A review of nanobody variants against a Bacillales methyltransferase-domain protein

The starting design is a 118-residue nanobody that lays its three binding loops (CDRs) and part of its framework against a mostly helical surface. Its target is a methylated-DNA-[protein]-cysteine S-methyltransferase DNA binding domain-containing protein from Bacillales. All structures and binding effects described here are computed rather than measured.

Target sequence: MTPFTERVIQLIQNIPEGKVATYGQIASLAGSPRAARQVVRILHSMSKKYQLPWHRVINAQGKIGLKDEQSYYEQLMRLEAEGIAFGQHDWIDLEIFQWKTDKDRC

Starting design: EVQLVESGGGLVQPGGSLRLSCAASGFTYSALYESWVRQAPGKGLEWIGRISSSGSTRYNPSLKSLVTISRDNSKNTLYLQMNSLRAEDTATYYCARVVRDDNYTVYWGQGTTVTVSS

Structure prediction before any mutation:
Amino acid sequence: MTPFTERVIQLIQNIPEGKVATYGQIASLAGSPRAARQVVRILHSMSKKYQLPWHRVINAQGKIGLKDEQSYYEQLMRLEAEGIAFGQHDWIDLEIFQWKTDKDRC
Amino acid sequence: EVQLVESGGGLVQPGGSLRLSCAASGFTYSALYESWVRQAPGKGLEWIGRISSSGSTRYNPSLKSLVTISRDNSKNTLYLQMNSLRAEDTATYYCARVVRDDNYTVYWGQGTTVTVSS
């Protein structure tokens, strides 16, 4: 497992309940800001093994990025249960719900 | 053993009404949200709505006037009331439950089939 992958796993594990992070945010915090697609691959391959809170990671538009319909609705259901509010077309207001880390507080 | 069992499906005339039930058993974690989702033959999943543990509901805007979700806490049973049924409402109907565990696990029932004859 690469050091980038290890950092991504740890970052995702630390997303607080009731907050979300974007794929690009996780990539940037892990040290490779252009690697959002690699974050998607890590979530796909490692979420079950490491019991990651994969449902807390969404795209930069404030939308669930999964195309599989069952997984889409599972993510929506888990997020709503954590107190995430959805607007029209299942939009999540990142101003309210995006995880604000110490590195992001600049 | 954790189970969600849908019932109340069957054949119904266009314009008719039907109430589906989803009985939950064996859960040790409390429910946070309970949902109905349907799948018409050859189509994708369509979210119908959900009810919170406090009774607050949210519906698919396309179905809002036709459906009502309710719950009987004493029977641990979720209901879907459907009115003015049409052929397009022919589908397998699933309930789902989100529980308050570490990862907000989602459980699904096996489905009950509704056929609206035209």

Numbering is sequential along each chain and follows no antibody scheme. The binder's Ala96, Val98, Val106 and Trp108 surround target Met77, while its Arg50 and Arg58 form salt bridges with target Glu80. Framework residues Leu45 and Trp47 cover the target's Glu69, Gln70 and Tyr73.

The first candidate puts isoleucine in place of CDR1's Ser35, which only grazes target Met77. It ranks far lower than the start, which remains the current lead. No reliable pose emerges, perhaps because a branched side chain has too little room here.

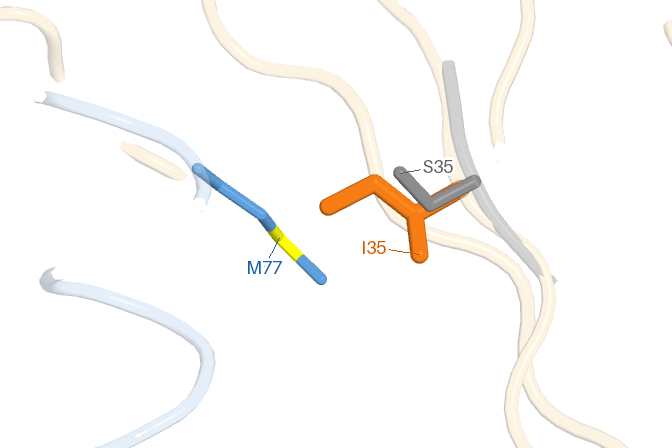
Isoleucine (orange) in place of Ser35 (gray), overlaid on the earlier pose, with target Met77 in blue. Only one of the repeated predictions is pictured each time, with dashes for its possible hydrogen bonds; the discussion ignores those that don't recur across predictions.

Another candidate combines lysine in place of Arg50, a CDR2 partner of target Glu80, with leucine in place of Tyr104. This CDR3 tyrosine hydrogen-bonds to the target's Glu17 and lies against its Arg78, Ala81 and Glu82. Predicted binding is much weaker. The complex cannot be modelled with confidence, and this pair alone cannot show which substitution is responsible.

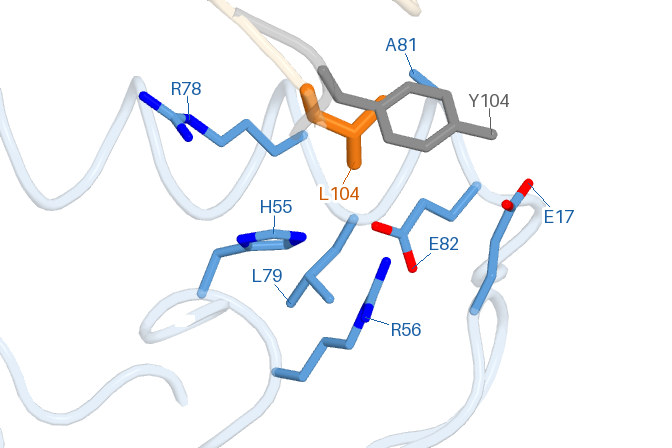
Leucine in place of Tyr104, overlaid on the earlier pose, with target Glu17, Arg78, Ala81 and Glu82.

Arginine in place of Asp102 reverses the charge of a CDR3 residue that brushes target Arg56. The candidate ranks higher and becomes the current lead. Arg102 only skims the target's Gln51 and Arg56, so direct contacts do not explain the gain.

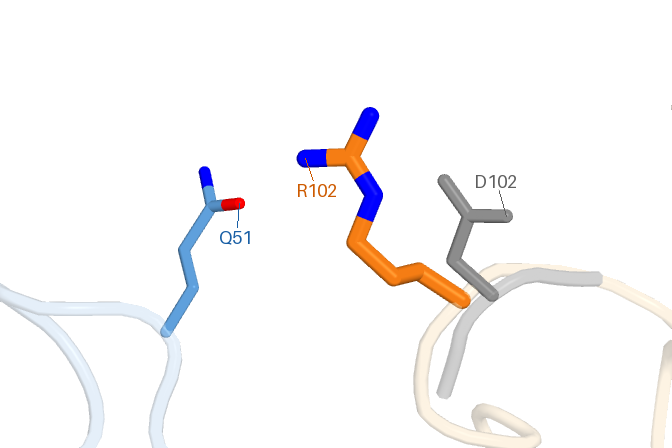
Arginine in place of Asp102, with target Gln51.

Tyrosine in place of Val98 enlarges a CDR3 side chain that rests on target Met77. This is predicted to be very harmful. No dependable pose is found, and the ring is probably too bulky for the space.

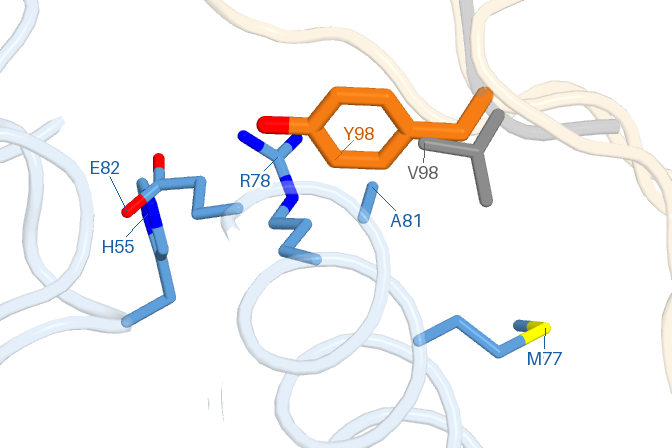
Tyrosine in place of Val98, with target Met77, Arg78 and Ala81.

Asparagine in place of Tyr33 removes a CDR1 ring that lies against target Glu80 and Ala81. This candidate is predicted to bind more tightly and becomes the current lead, carrying Arg102 with it. Asn33 keeps only the Ala81 contact. A small polar residue may suit the edge of the Glu80 salt bridges better than a large ring.

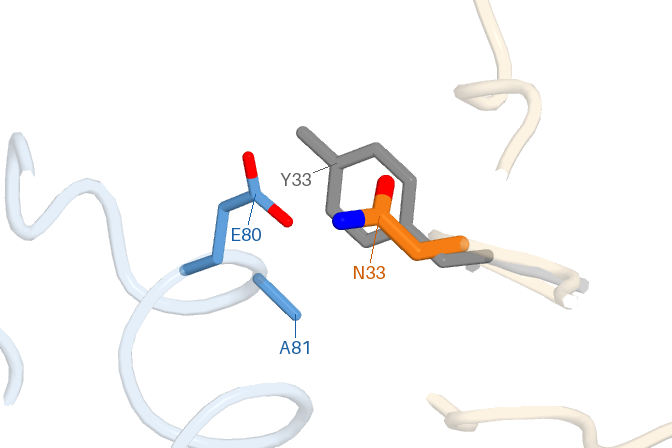
Asparagine in place of Tyr33, with target Glu80 and Ala81.

Tyrosine in place of Arg58 changes one of the CDR2 residues paired with target Glu80. The candidate ranks far lower. Tyr58 finds no lasting contact, and although binder Leu45 gains a backbone hydrogen bond to target Tyr73, that apparently cannot make up for the lost charge pair.

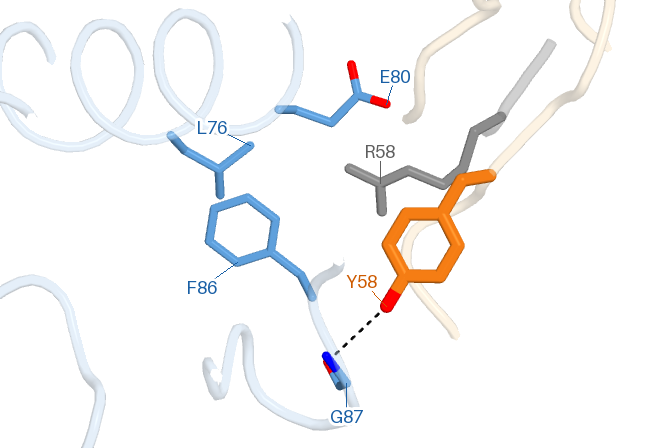
Tyrosine in place of Arg58, with target Leu76, Glu80 and Phe86.

Isoleucine in place of Val98 adds a carbon to a residue that now touches both target Met77 and Ala81. The change is computed to be strongly unfavorable. Ile98 keeps only Met77, and although binder Asn33 gains a hydrogen bond to target Glu80, the binder's Tyr104 and Val106 lose their packing against target Arg78 and Met77, respectively. Even a little extra bulk seems to displace the neighbors.

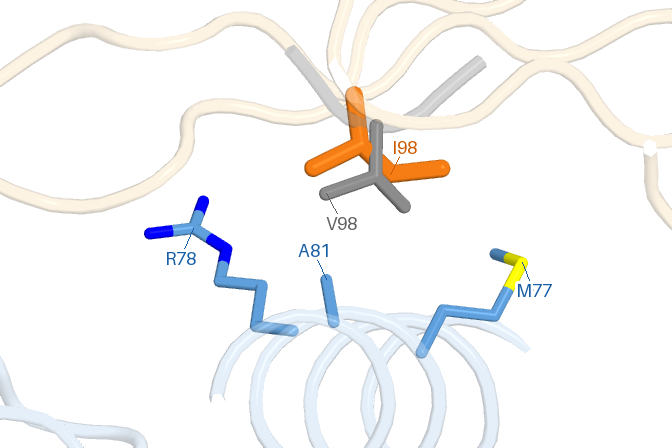
Isoleucine in place of Val98, with target Met77, Arg78 and Ala81.

Glycine in place of Tyr104 removes the side chain spanning target Glu17, Arg78, Ala81 and Glu82. Predicted binding is weaker. The glycine backbone hydrogen-bonds to Arg78, and binder Trp108 gains packing and a hydrogen bond with target Glu74, but these probably do not replace the surface the ring covers.

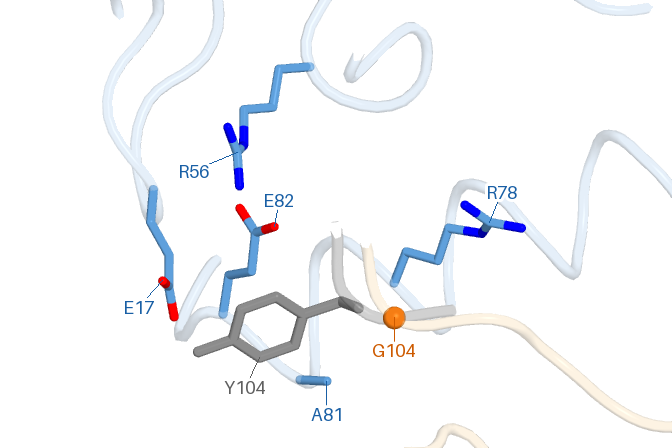
Glycine in place of Tyr104, with target Glu17, Arg78, Ala81 and Glu82.

The same glycine is then paired with tyrosine in place of Leu32, a CDR1 residue touching target Ala81. This candidate is predicted to bind much more weakly than the current lead. Tyr32 still meets Ala81, but Gly104 hardly reaches target Arg78 and binder Val106 loses target Met77. The drop exceeds that of glycine alone, suggesting that a ring at 32 adds a cost.

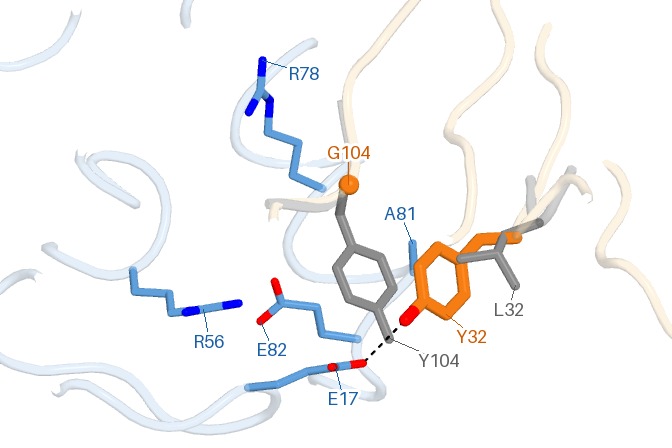
Glycine in place of Tyr104 and tyrosine in place of Leu32, with target Glu17, Arg78 and Ala81.

Aspartate in place of Val106 brings a charge to a CDR3 position nestled against target Glu74, Met77 and Arg78. The candidate ranks far lower. It has no trustworthy pose, plausibly because a carboxylate is costly to bury beside methionine and is repelled by Glu74.

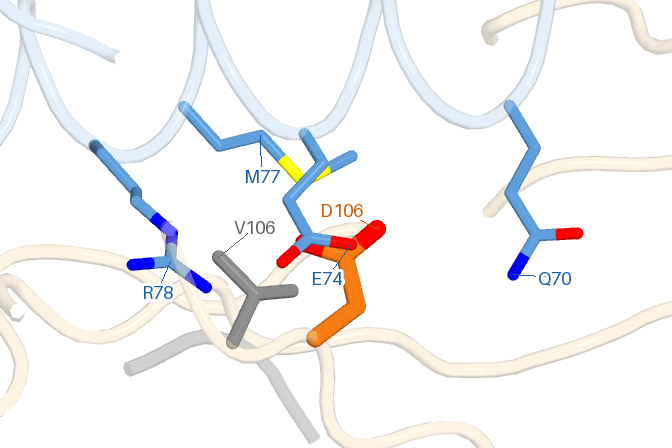
Aspartate in place of Val106, overlaid on the earlier pose, with target Glu74, Met77 and Arg78.

Asparagine in place of Val98 offers target Met77 and Ala81 a polar neighbor of similar size. It is predicted to be very harmful. Asn98 retains only Met77. Despite new contacts elsewhere, binder Trp108 loses target Met77 and binder Asn103 loses target Pro53. An amide likely fits this nonpolar patch poorly.

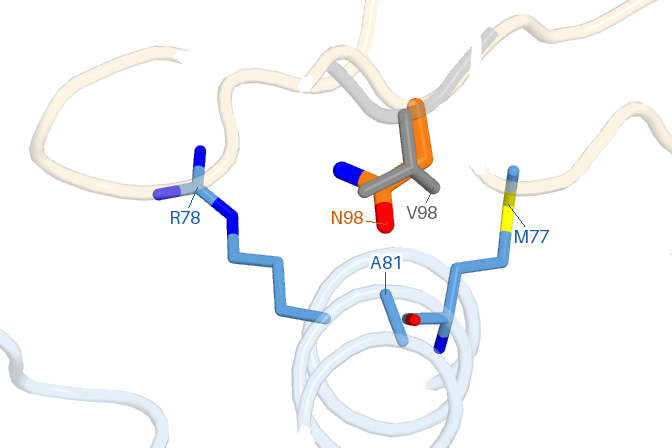
Asparagine in place of Val98, with target Met77, Arg78 and Ala81.

Leucine in place of Val98 presents a longer hydrophobic side chain to the same two target residues. Predicted binding is much weaker. Leu98 touches target Met77 and Arg78, and binder Trp108 gains target Glu74, but the binder's Asn103 and Tyr104 give up contacts with target Gln51, Pro53 and Glu17. Position 98 appears to need both valine's compact shape and its nonpolar character.

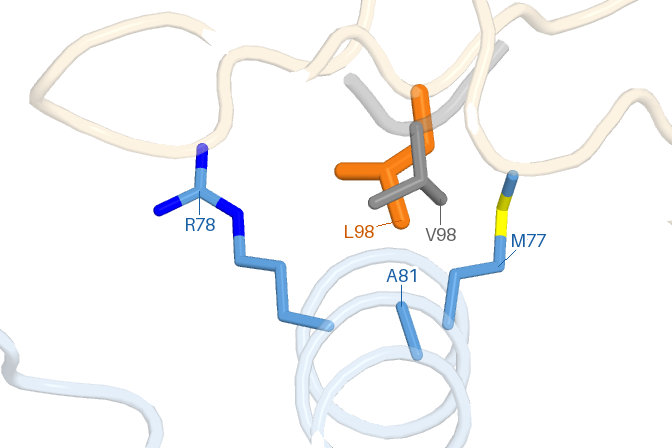
Leucine in place of Val98, with target Met77, Arg78 and Ala81.

Leucine in place of Tyr104, this time alone, replaces the ring covering target Glu17, Arg78, Ala81 and Glu82. It is predicted to be harmless but no improvement, so the current lead stays. Leu104 packs against Arg78 and Glu82 and bonds to Arg78 through its backbone. Binder Asn103 loses contacts, possibly offset by a new salt bridge from binder Arg100 to target Glu17. The result points to Lys50 as the likelier cause of the earlier pair's drop.

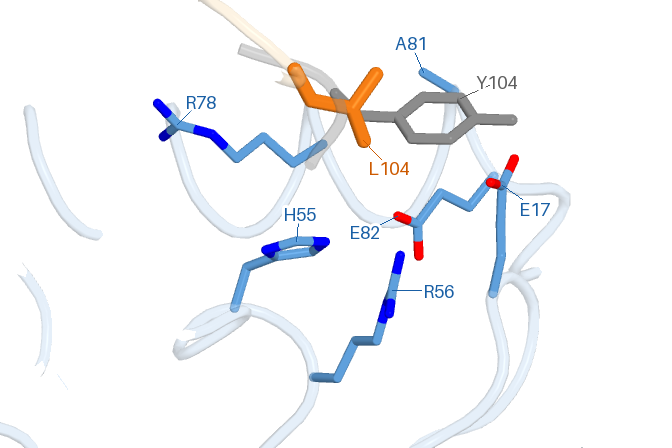
Leucine in place of Tyr104, with target Glu17, Arg78 and Glu82.

Histidine in place of Arg50 puts a shorter, mostly neutral residue at a salt bridge with target Glu80. This is computed to be strongly unfavorable. His50 touches Glu80 without forming the bridge, which is probably the main cost, and binder Asn103 slips off target Pro53.

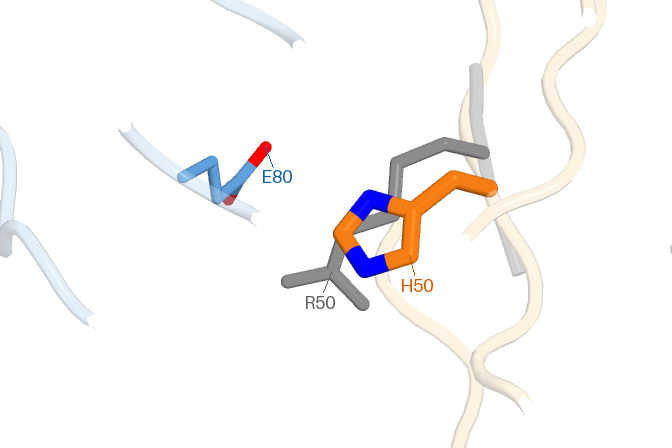
Histidine in place of Arg50, with target Glu80.

Aspartate in place of Ser54, a CDR2 residue with no consistent target contact, is combined with glycine in place of Tyr104. The candidate ranks lower. Asp54 also stays clear of the target, Gly104 again bonds to target Arg78 through its backbone, and binder Leu45 loses target Gln70. The outcome resembles that of glycine alone, so the aspartate seems to matter little.

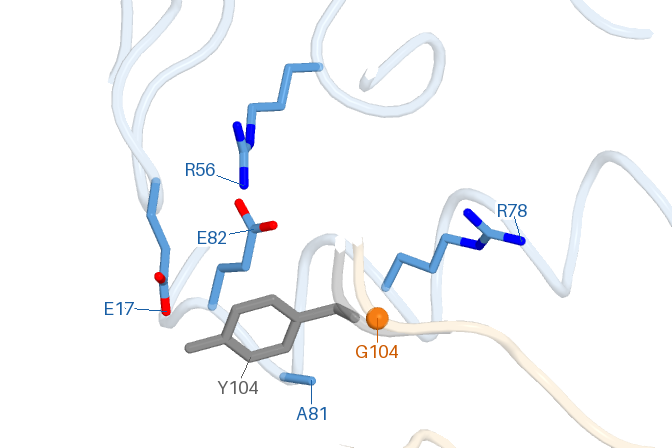
Glycine in place of Tyr104, with target Glu17, Arg56, Arg78 and Glu82.

Asparagine in place of Leu32, which touches target Ala81, comes with phenylalanine in place of Tyr104, whose ring packs around target Arg78 and Glu82. The candidate is predicted to bind more tightly and becomes the current lead. Asn32 makes no stable contact, while Phe104 keeps the tyrosine's packing without its hydrogen bond to target Glu17. The backbone of binder Arg102 gains a hydrogen bond to target Arg56, so the loops may settle differently.

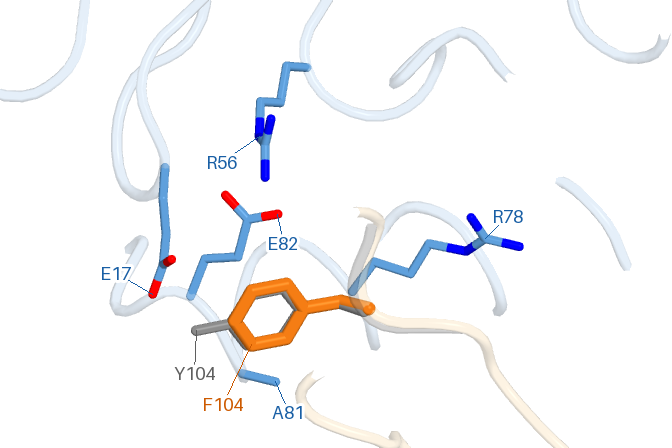
Phenylalanine in place of Tyr104, with target Glu17, Arg56, Arg78, Ala81 and Glu82.

Tyrosine in place of Phe104 restores the hydroxyl on the ring lying against target Glu17, Arg78, Ala81 and Glu82. The candidate ranks about the same, and phenylalanine stays. The Glu17 hydrogen bond returns but seems to add little. That suggests Asn32 accounts for the preceding gain, though its own contacts do not show why.

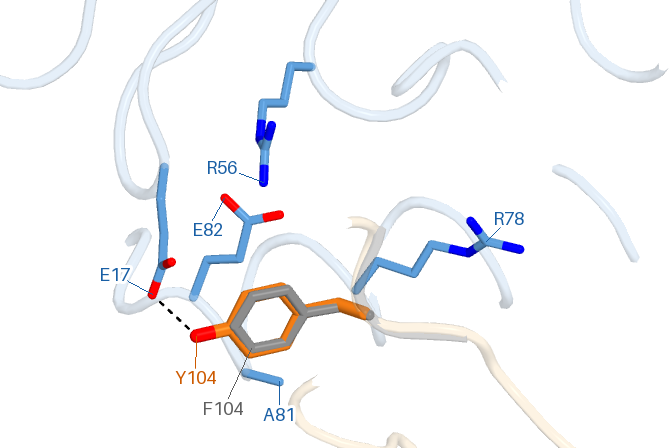
Tyrosine in place of Phe104, with target Glu17, Arg78, Ala81 and Glu82.

The best design overall carries Asn32, Asn33, Arg102 and Phe104. It ranks far higher than the start, and its interface is predicted with moderate confidence.

Final design: EVQLVESGGGLVQPGGSLRLSCAASGFTYSANNESWVRQAPGKGLEWIGRISSSGSTRYNPSLKSLVTISRDNSKNTLYLQMNSLRAEDTATYYCARVVRDRNFTVYWGQGTTVTVSS

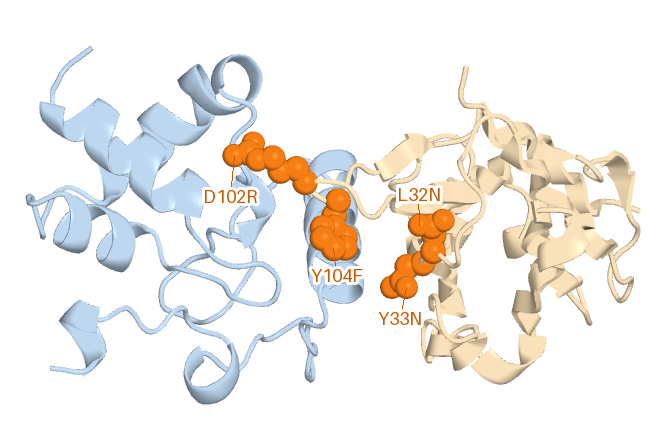
The final complex, with the target pale blue, the binder pale orange and side chains that differ from the start as orange spheres.

The predictions favor a binder that fits closely around target Met77 and pairs charges with target Glu80. Around Met77, they favor valine at binder position 98, a nonpolar residue such as valine at 106 and a small one such as serine at 35, alongside the untested Ala96 and Trp108. For Glu80, they favor arginine at both 50 and 58.

Binder position 104 does best with a sizable hydrophobic or aromatic side chain against target Arg78 and Glu82, and a hydroxyl is optional. At the rim, the predictions prefer asparagine at 33 and probably at 32. They also prefer arginine at 102, which in the final model hydrogen-bonds to target Gln13, Gln51 and Arg56. They argue against a larger or polar residue at 98, isoleucine at 35, an acid at 106, glycine at 104, probably a ring at 32, and the loss of either salt bridge to target Glu80.